# Editing a minibinder against a Rhodococcus acyltransferase

The target is an acyltransferase from Rhodococcus, or possibly one domain of it. The binding site consists mostly of loops, bordered by a few strand residues. The binder is a helical protein of 94 residues.

Target sequence: MNVSRCSVSPGVWFGSRRVSIGAGTFINYDCMFNTAAQISIGSNCDIGMGALFITGSHEMNHHTRRAGAAIASPIIVSDGVWIGARVTILPGTVIGRGAVIGAGAVVRGEVEPNAVYAGVPATKIRDLSCL

Starting binder: GKEREELAKELRELISKFLKAIEKVEDDEEFEKFLEKLRKAFEKLAKKYGEKEEFKGYESGYEMMFEVMMENPELMKLFMELKSKVAARLAASQ

Co-folded model of the target and the binder:
């Protein structure tokens, strides 16, 4: 786990060492990192309290035990990202540089750089300047 | 304020409706339609209340709605339950 020169608040839970966090990044209270795969967070990010990072899931299986084969996909958060409180980030999510994720959102797939995403599921609500 | 109480009531009704609806979703096509309806329902509330004087100062209508949920523990519980079910289905369909 590479967390040099970042700030991690109380109540943060890391499932394993499969987490890297860049310099200047702040992780607020009670965030949870489910690390079935790698979670990579860039530099100068702000991660809101209670954010949940999920990298593991299961294939849908027979009705006698619905959770089938384990699957895992990494999460990548690029530099300068602001993630609001209680955001849920799903397996395989890639968040582009300077994006903003509104509080309470559920995020999947690719998030464009320098844009605001919000809602359940999160969708782009506007662009941001990179100047 | 009165506008915050009205928004909380509408959020509770909306979230409760979708909690019931997700239990009836049987396949991926139905789930995609469910998600679109959910997104539109939240957008409608965000636009309706985002223009009210009591809610000026929020960066988005979603921030406004989340703050109201934070003020109402039972409503937040319902919201988190809906999020959990939606997130589980989304993670499985990747």
């Amino acid at each position: 786990m590479n967390v040099s020169r970042c700030s991690v608040s109380p109540g943060v839970w890391f499932g394993s060492r499969r987490v890297s966090i860049g310099a200047g990044t702040f992780i607020n209270y009670d965030c949870m990192f489910n690390t079935a795969a790698q979670i990579s967070i860039g530099s100068n990010c702000d991660i809101g309290m209670g954010a949940l990072f999920i990298t593991g899931s299961h294939e849908m299986n027979h009705h006698t035990r619905r959770a089938g084969a384990a699957i895992a996909s990494p999460i990548i958060v690029s530099d300068g990202v602001w993630i609001g409180a209680r955001v849920t980030i799903l397996p395989g999510t890639v968040i582009g540089r300077g994006a903003v994720i509104g509080a309470g959102a559920v995020v999947r797939g690719e998030v464009e750089p320098n844009a605001v995403y919000a809602g359940v599921p999160a969708t782009k609500i506007r662009d941001l300047s990179c100047l | 304020g009165k506008e915050r109480e009205e928004l909380a009531k509408e959020l509770r009704e909306l979230i409760s409706k979708f909690l019931k609806a997700i239990e009836k979703v049987e396949d991926d096509e139905e789930f995609e339609k469910f998600l679109e309806k959910l997104r539109k329902a939240f957008e409608k509330l965000a636009k309706k209340y985002g223009e009210k004087e009591e809610f000026k100062g929020y960066e988005s209508g979603y921030e406004m709605m989340f703050e109201v949920m934070m003020e109402n523990p039972e409503l937040m519980k319902l919201f988190m339950e809906l999020k959990s079910k939606v997130a589980a289905r989304l993670a499985a369909s990747q």

Initially, binder helix 2 touches target Pro121, helix 3 lies against target Ala85, Arg86, Ala103, Gly104, Ala118 and Gly119, and helix 4 runs from target Val120 toward Pro91.

All structures and outcomes here come from comparing computed models, not from measurements. Each mutant is judged against the reference, the best design so far, and every edit is in the binder.

## Glutamate in place of both Lys33 and Met70

Predicted binding is improved. Position 33, in helix 2, has no steady target contact before or after, and position 70, in helix 3, gives up a faint touch on target Arg86. These contacts do not explain the gain. Both glutamates are carried forward in the new reference.

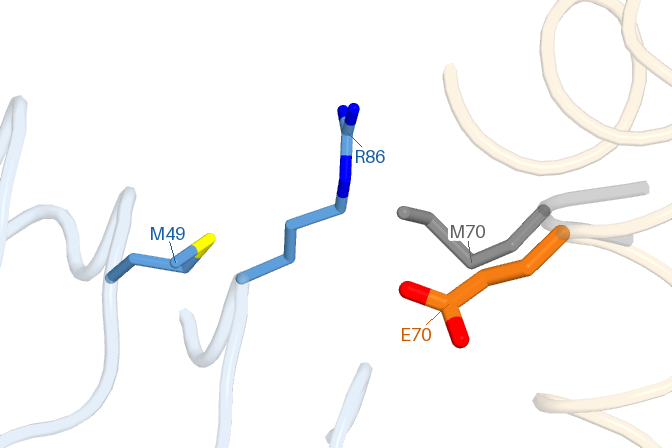
Glutamate in place of Met70 near target Met49 and Arg86, with the old side chain gray, the new one orange and target residues blue. Only one of the repeated predictions is pictured each time, with dashes for its possible hydrogen bonds; the text counts only contacts that most of the models share.

## Isoleucine in place of both Leu38 and Ala87

Predicted affinity falls sharply, and the model finds no reliable binding arrangement. In the reference, Leu38 in helix 2 rests on target Val120, while Ala87 in helix 4 grazes target Thr88, Leu90 and Val106. A β-branched side chain might fit poorly at either position.

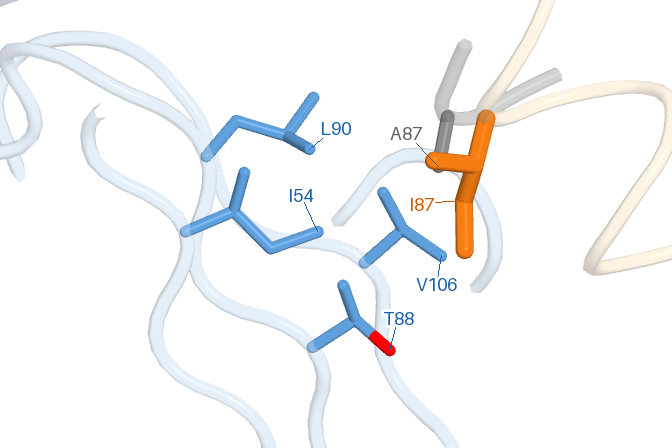
Isoleucine in place of Ala87, with target Ile54, Thr88, Leu90 and Val106.

## Glycine in place of Phe79

This mutant underperforms badly in silico. The helix 4 phenylalanine covers target Gly104 and Val120, whereas glycine holds no steady contact. Binder Arg39 picks up target Thr123, but removing the ring probably leaves a hollow and loosens the helix.

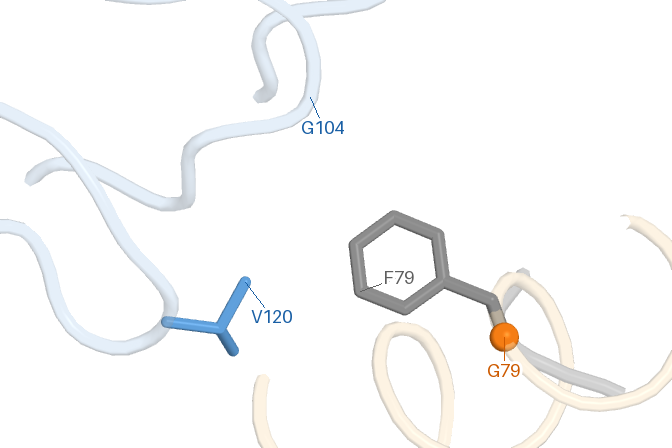
Glycine in place of Phe79, with target Gly104 and Val120.

## Serine in place of Phe79

Predicted binding is greatly reduced, and the binder's placement becomes uncertain. Serine is kinder to a helix than glycine, yet is also far too small to replace the ring. Together, these mutants suggest that target Gly104 and Val120 need a bulky nonpolar partner.

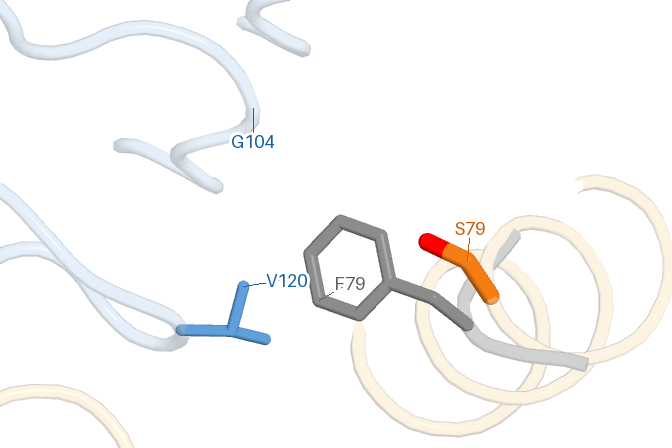
Serine in place of Phe79, with target Gly104 and Val120.

## Leucine in place of Lys83

Predicted affinity drops steeply, leaving no trustworthy model of the complex. Lys83, in helix 4, hydrogen-bonds to target Thr88 and the backbone of target Arg86, while lying against target Val106 and Val120. Leucine cannot form hydrogen bonds with its side chain, a likely reason for the loss.

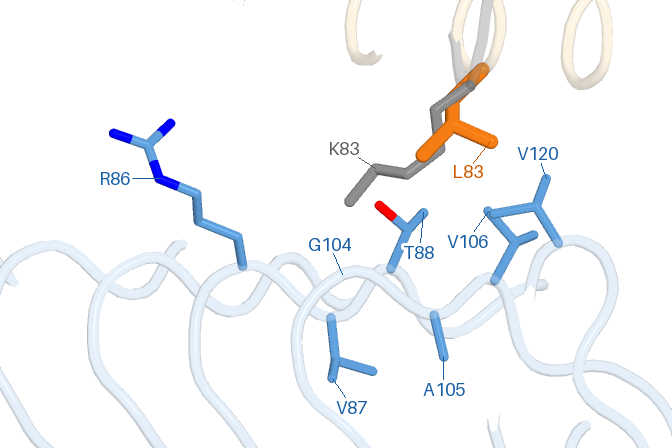
Leucine in place of Lys83, laid onto the reference's pose, with target Arg86, Thr88, Val106 and Val120.

## Tryptophan in place of Leu90, proline in place of Ala91

The pair underperforms in silico. At the end of helix 4, tryptophan keeps the leucine's contacts with target Leu90 and Arg108 and adds target Val106 and Pro121. Position 91 leaves target Ser57 and Pro91 for a backbone hydrogen bond to target Arg108, and binder Lys83 loses its bond to target Thr88. The bulky ring or the rigid proline may shift the helix, so extra contacts need not help.

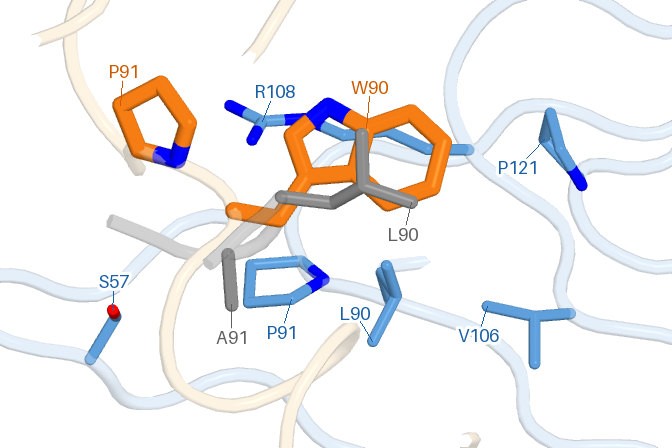
Tryptophan in place of Leu90 and proline in place of Ala91, with target Ser57, Leu90, Pro91, Val106, Arg108 and Pro121.

## Leucine in place of Phe66, arginine in place of Ala92

Predicted binding is much reduced, and no dependable complex emerges. Phe66, in helix 3, normally covers target Arg86, Ala103 and Gly104, while Ala92 only brushes target Ser57 and His58. Losing the flat ring is a plausible cause, although the arginine may contribute.

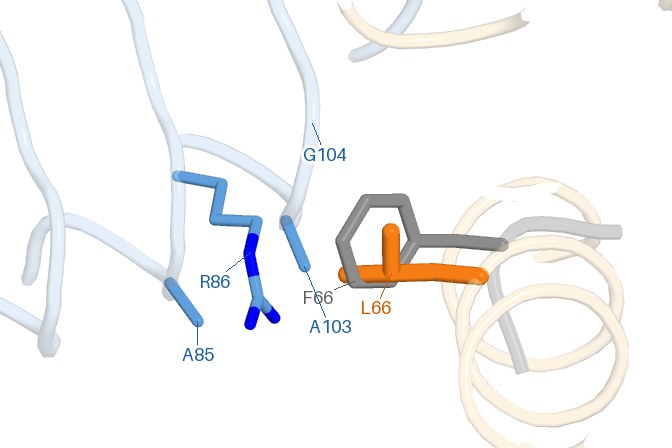
Leucine in place of Phe66, with target Ala85, Arg86, Ala103 and Gly104.

## Tyrosine in place of Leu38, methionine in place of Phe66

Here predicted affinity falls a long way. Tyrosine keeps the contact with target Val120 and adds a hydrogen bond to its backbone, but methionine scarcely reaches target Ala103 and Gly104. Binder Phe79 also loses target Gly104 and Val120. Disruption of both phenylalanine contacts probably outweighs the new bond.

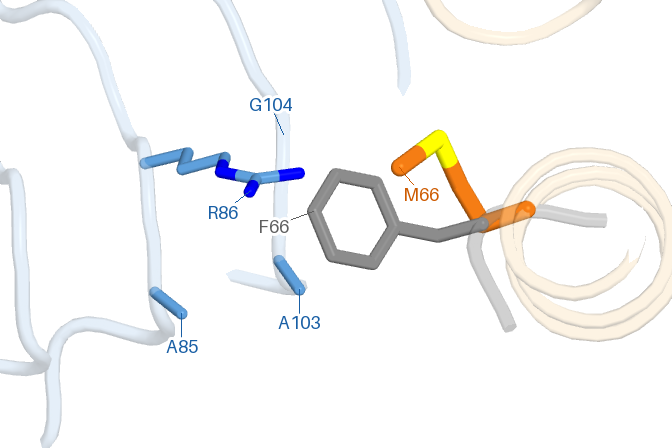
Methionine in place of Phe66, with target Ala85, Arg86, Ala103 and Gly104.

## Alanine in place of Leu38, methionine in place of Glu59

In silico, this mutant underperforms by a wide margin. Alanine no longer reaches target Val120. In a binder loop, methionine trades the glutamate's salt bridge with target Arg126 for contact with target Val100. Binder Ala91 also lets go of target Ser57 and Pro91. Either edit could be responsible.

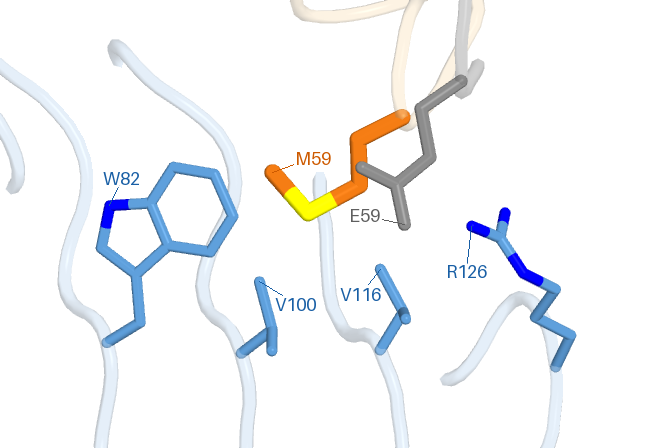
Methionine in place of Glu59, with target Trp82, Val100, Val116 and Arg126.

## Tyrosine in place of Ala91, asparagine in place of Ala92

Predicted binding is reduced. Tyrosine lies against target Ser57 and Pro91, but the alanine's backbone hydrogen bond to Ser57 disappears. Asparagine loses the light touch on target Ser57 and His58. Small, helix-favoring residues may suit this end of helix 4 better.

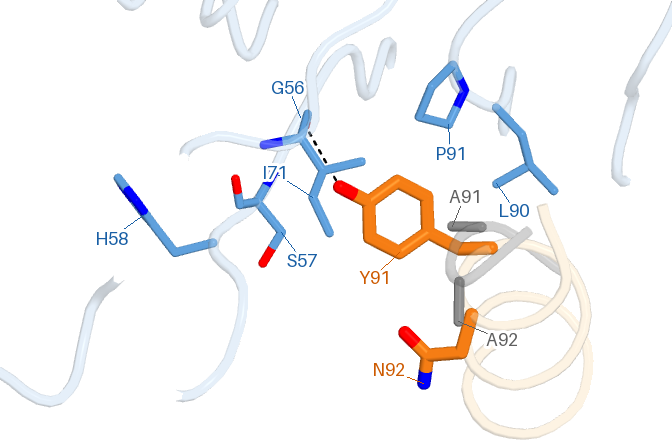
Tyrosine in place of Ala91 and asparagine in place of Ala92, with target Ser57, His58 and Pro91.

## Asparagine in place of Tyr62, aspartate in place of Met80

Predicted affinity falls. In helix 3, tyrosine spans target Ala118 and Gly119, but asparagine reaches only Ala118. In helix 4, aspartate turns a marginal contact with target Arg86 into a salt bridge, while binder Lys83 loses target Thr88 and Val120. The new charge pair apparently fails to repay the losses.

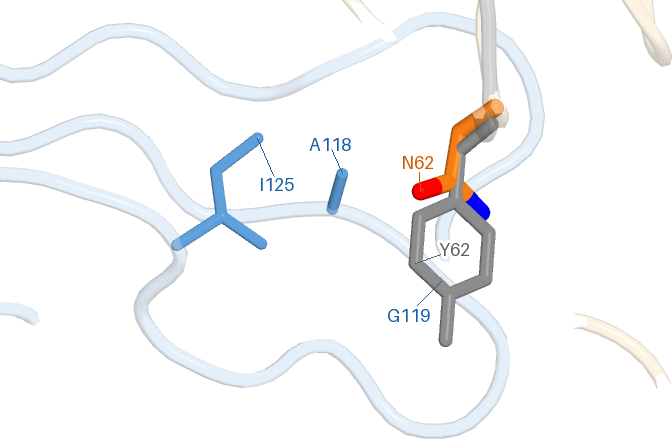
Asparagine in place of Tyr62, with target Ala118, Gly119 and Ile125.

## Glutamine in place of Glu59, valine in place of Ala87

The mutant underperforms the reference in silico. Neutral glutamine exchanges the salt bridge with target Arg126 for a backbone hydrogen bond. Valine sits more fully against target Thr88, Leu90 and Val106 than alanine does. The missing charge or crowding by the branched side chain could account for the decline.

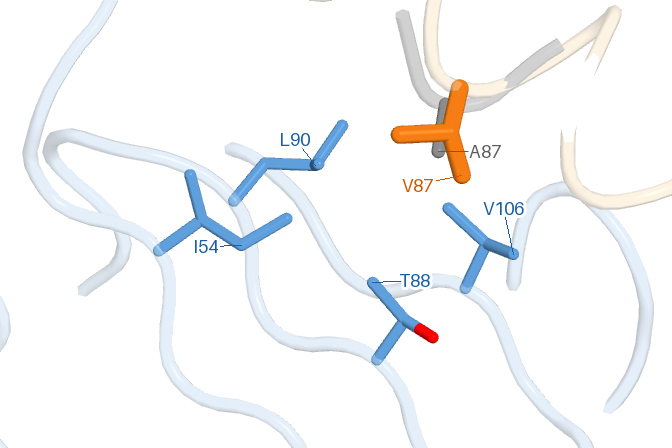
Valine in place of Ala87, with target Ile54, Thr88, Leu90 and Val106.

## Glutamine in place of Phe42

Predicted affinity rises sharply. Phe42, in helix 2, has no steady target contact, whereas glutamine lies against target Val120 and hydrogen-bonds to its backbone. Binder Arg39 gains target Thr123, although binder Lys83 and Ala91 lose target Val120 and Pro91, respectively. The flexible amide probably satisfies a backbone group that a phenyl ring cannot. This mutant becomes the reference.

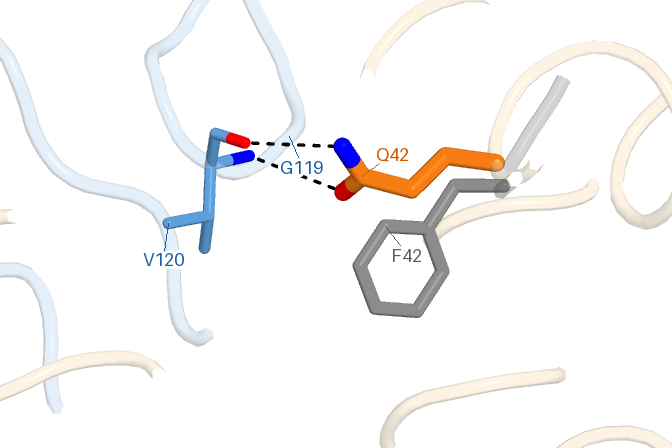
Glutamine in place of Phe42, with target Gly119 and Val120.

## Asparagine in place of Gln42, leucine in place of Lys83

Predicted binding is severely reduced, with no convincing placement of the binder. Asparagine may be too short to reach the backbone of target Val120, and leucine cannot bond to target Arg86 or Thr88. Since this leucine was already very damaging alone, the asparagine's effect remains unknown.

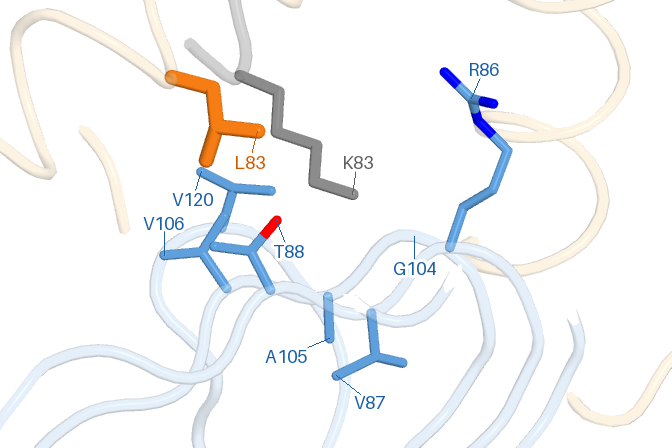
Leucine in place of Lys83, with target Arg86, Thr88 and Val106.

## Asparagine in place of Gln94

Predicted binding is essentially unchanged. The binder's terminal residue goes from no steady contact to brushing target Ile71, and binder Ala91 regains target Pro91. Such peripheral contacts seem to matter little, and the reference stays.

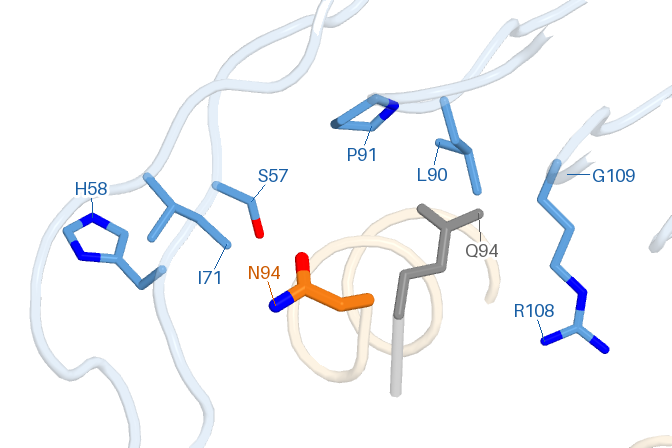
Asparagine in place of Gln94, with target Ser57, His58, Ile71 and Pro91.

## Glutamine in place of Lys83

Predicted affinity holds about level. Glutamine keeps the contact with target Val106 and the hydrogen bond to the backbone of target Arg86, and bonds to the backbone of target Gly104 instead of to Thr88. Set beside leucine, this suggests that hydrogen bonding matters more here than positive charge. The reference keeps its lysine.

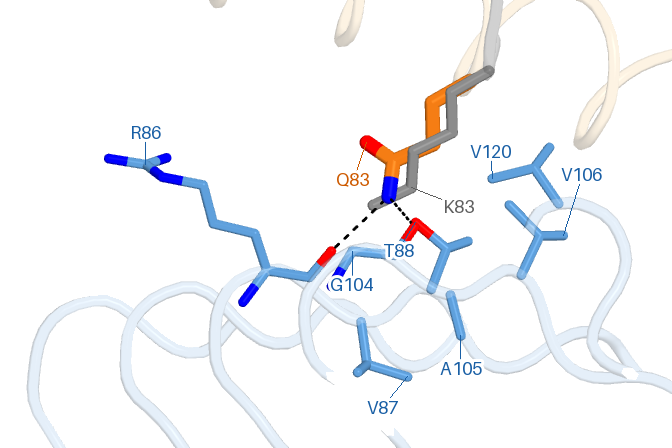
Glutamine in place of Lys83, with target Arg86, Thr88, Gly104 and Val106.

## Leucine in place of Met80

The mutant roughly matches the reference in silico. Leucine rests on target Arg86, which methionine only skims, but the closer fit brings no evident benefit. The edit is not kept.

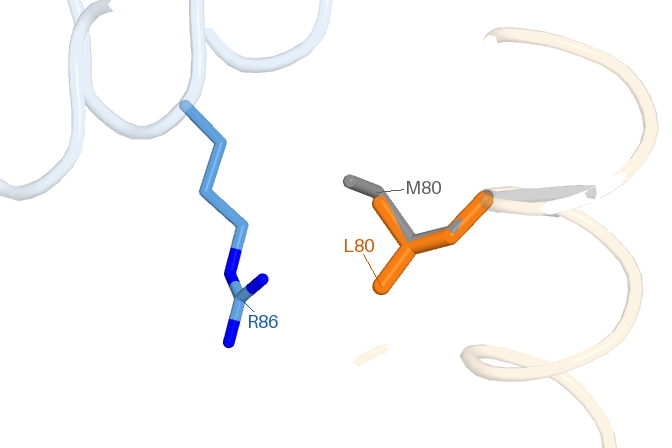
Leucine in place of Met80, with target Arg86.

## What this target wants from a binder

The best design has glutamate in place of Lys33 and Met70, and glutamine in place of Phe42. It far outperforms the start in silico, and its interface is confidently predicted.

Final binder: GKEREELAKELRELISKFLKAIEKVEDDEEFEEFLEKLRKAQEKLAKKYGEKEEFKGYESGYEMMFEVMEENPELMKLFMELKSKVAARLAASQ

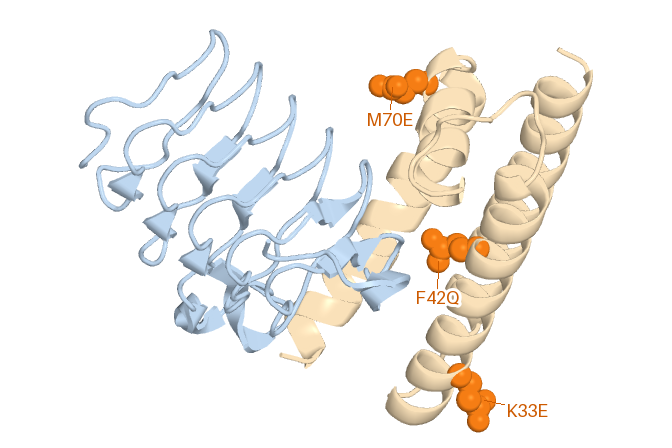
The final complex, with the target pale blue, the binder pale orange and side chains that differ from the start as orange spheres.

The predictions favor a nonpolar core flanked by hydrogen bonds to the target's loop backbone. Binder Phe79 supplies bulk over target Gly104 and Val120. Binder position 42 favors glutamine, which reaches the backbone of target Val120, and position 83 accepts a long hydrogen-bond donor, lysine or glutamine, directed at the backbone of target Arg86.

Less certainly, because they were edited only in pairs, the predictions favor binder Phe66 over target Ala103 and Gly104, Tyr62 over target Ala118 and Gly119, and Glu59 opposite target Arg126. The same caution applies to keeping binder Leu38, Leu90 and the alanines at 87, 91 and 92.

The clearest things to avoid are a tiny side chain at binder position 79 and leucine at 83. Added bulk late in helix 4 also looks unpromising, and extra contacts at binder positions 80 and 94 bring no predicted gain.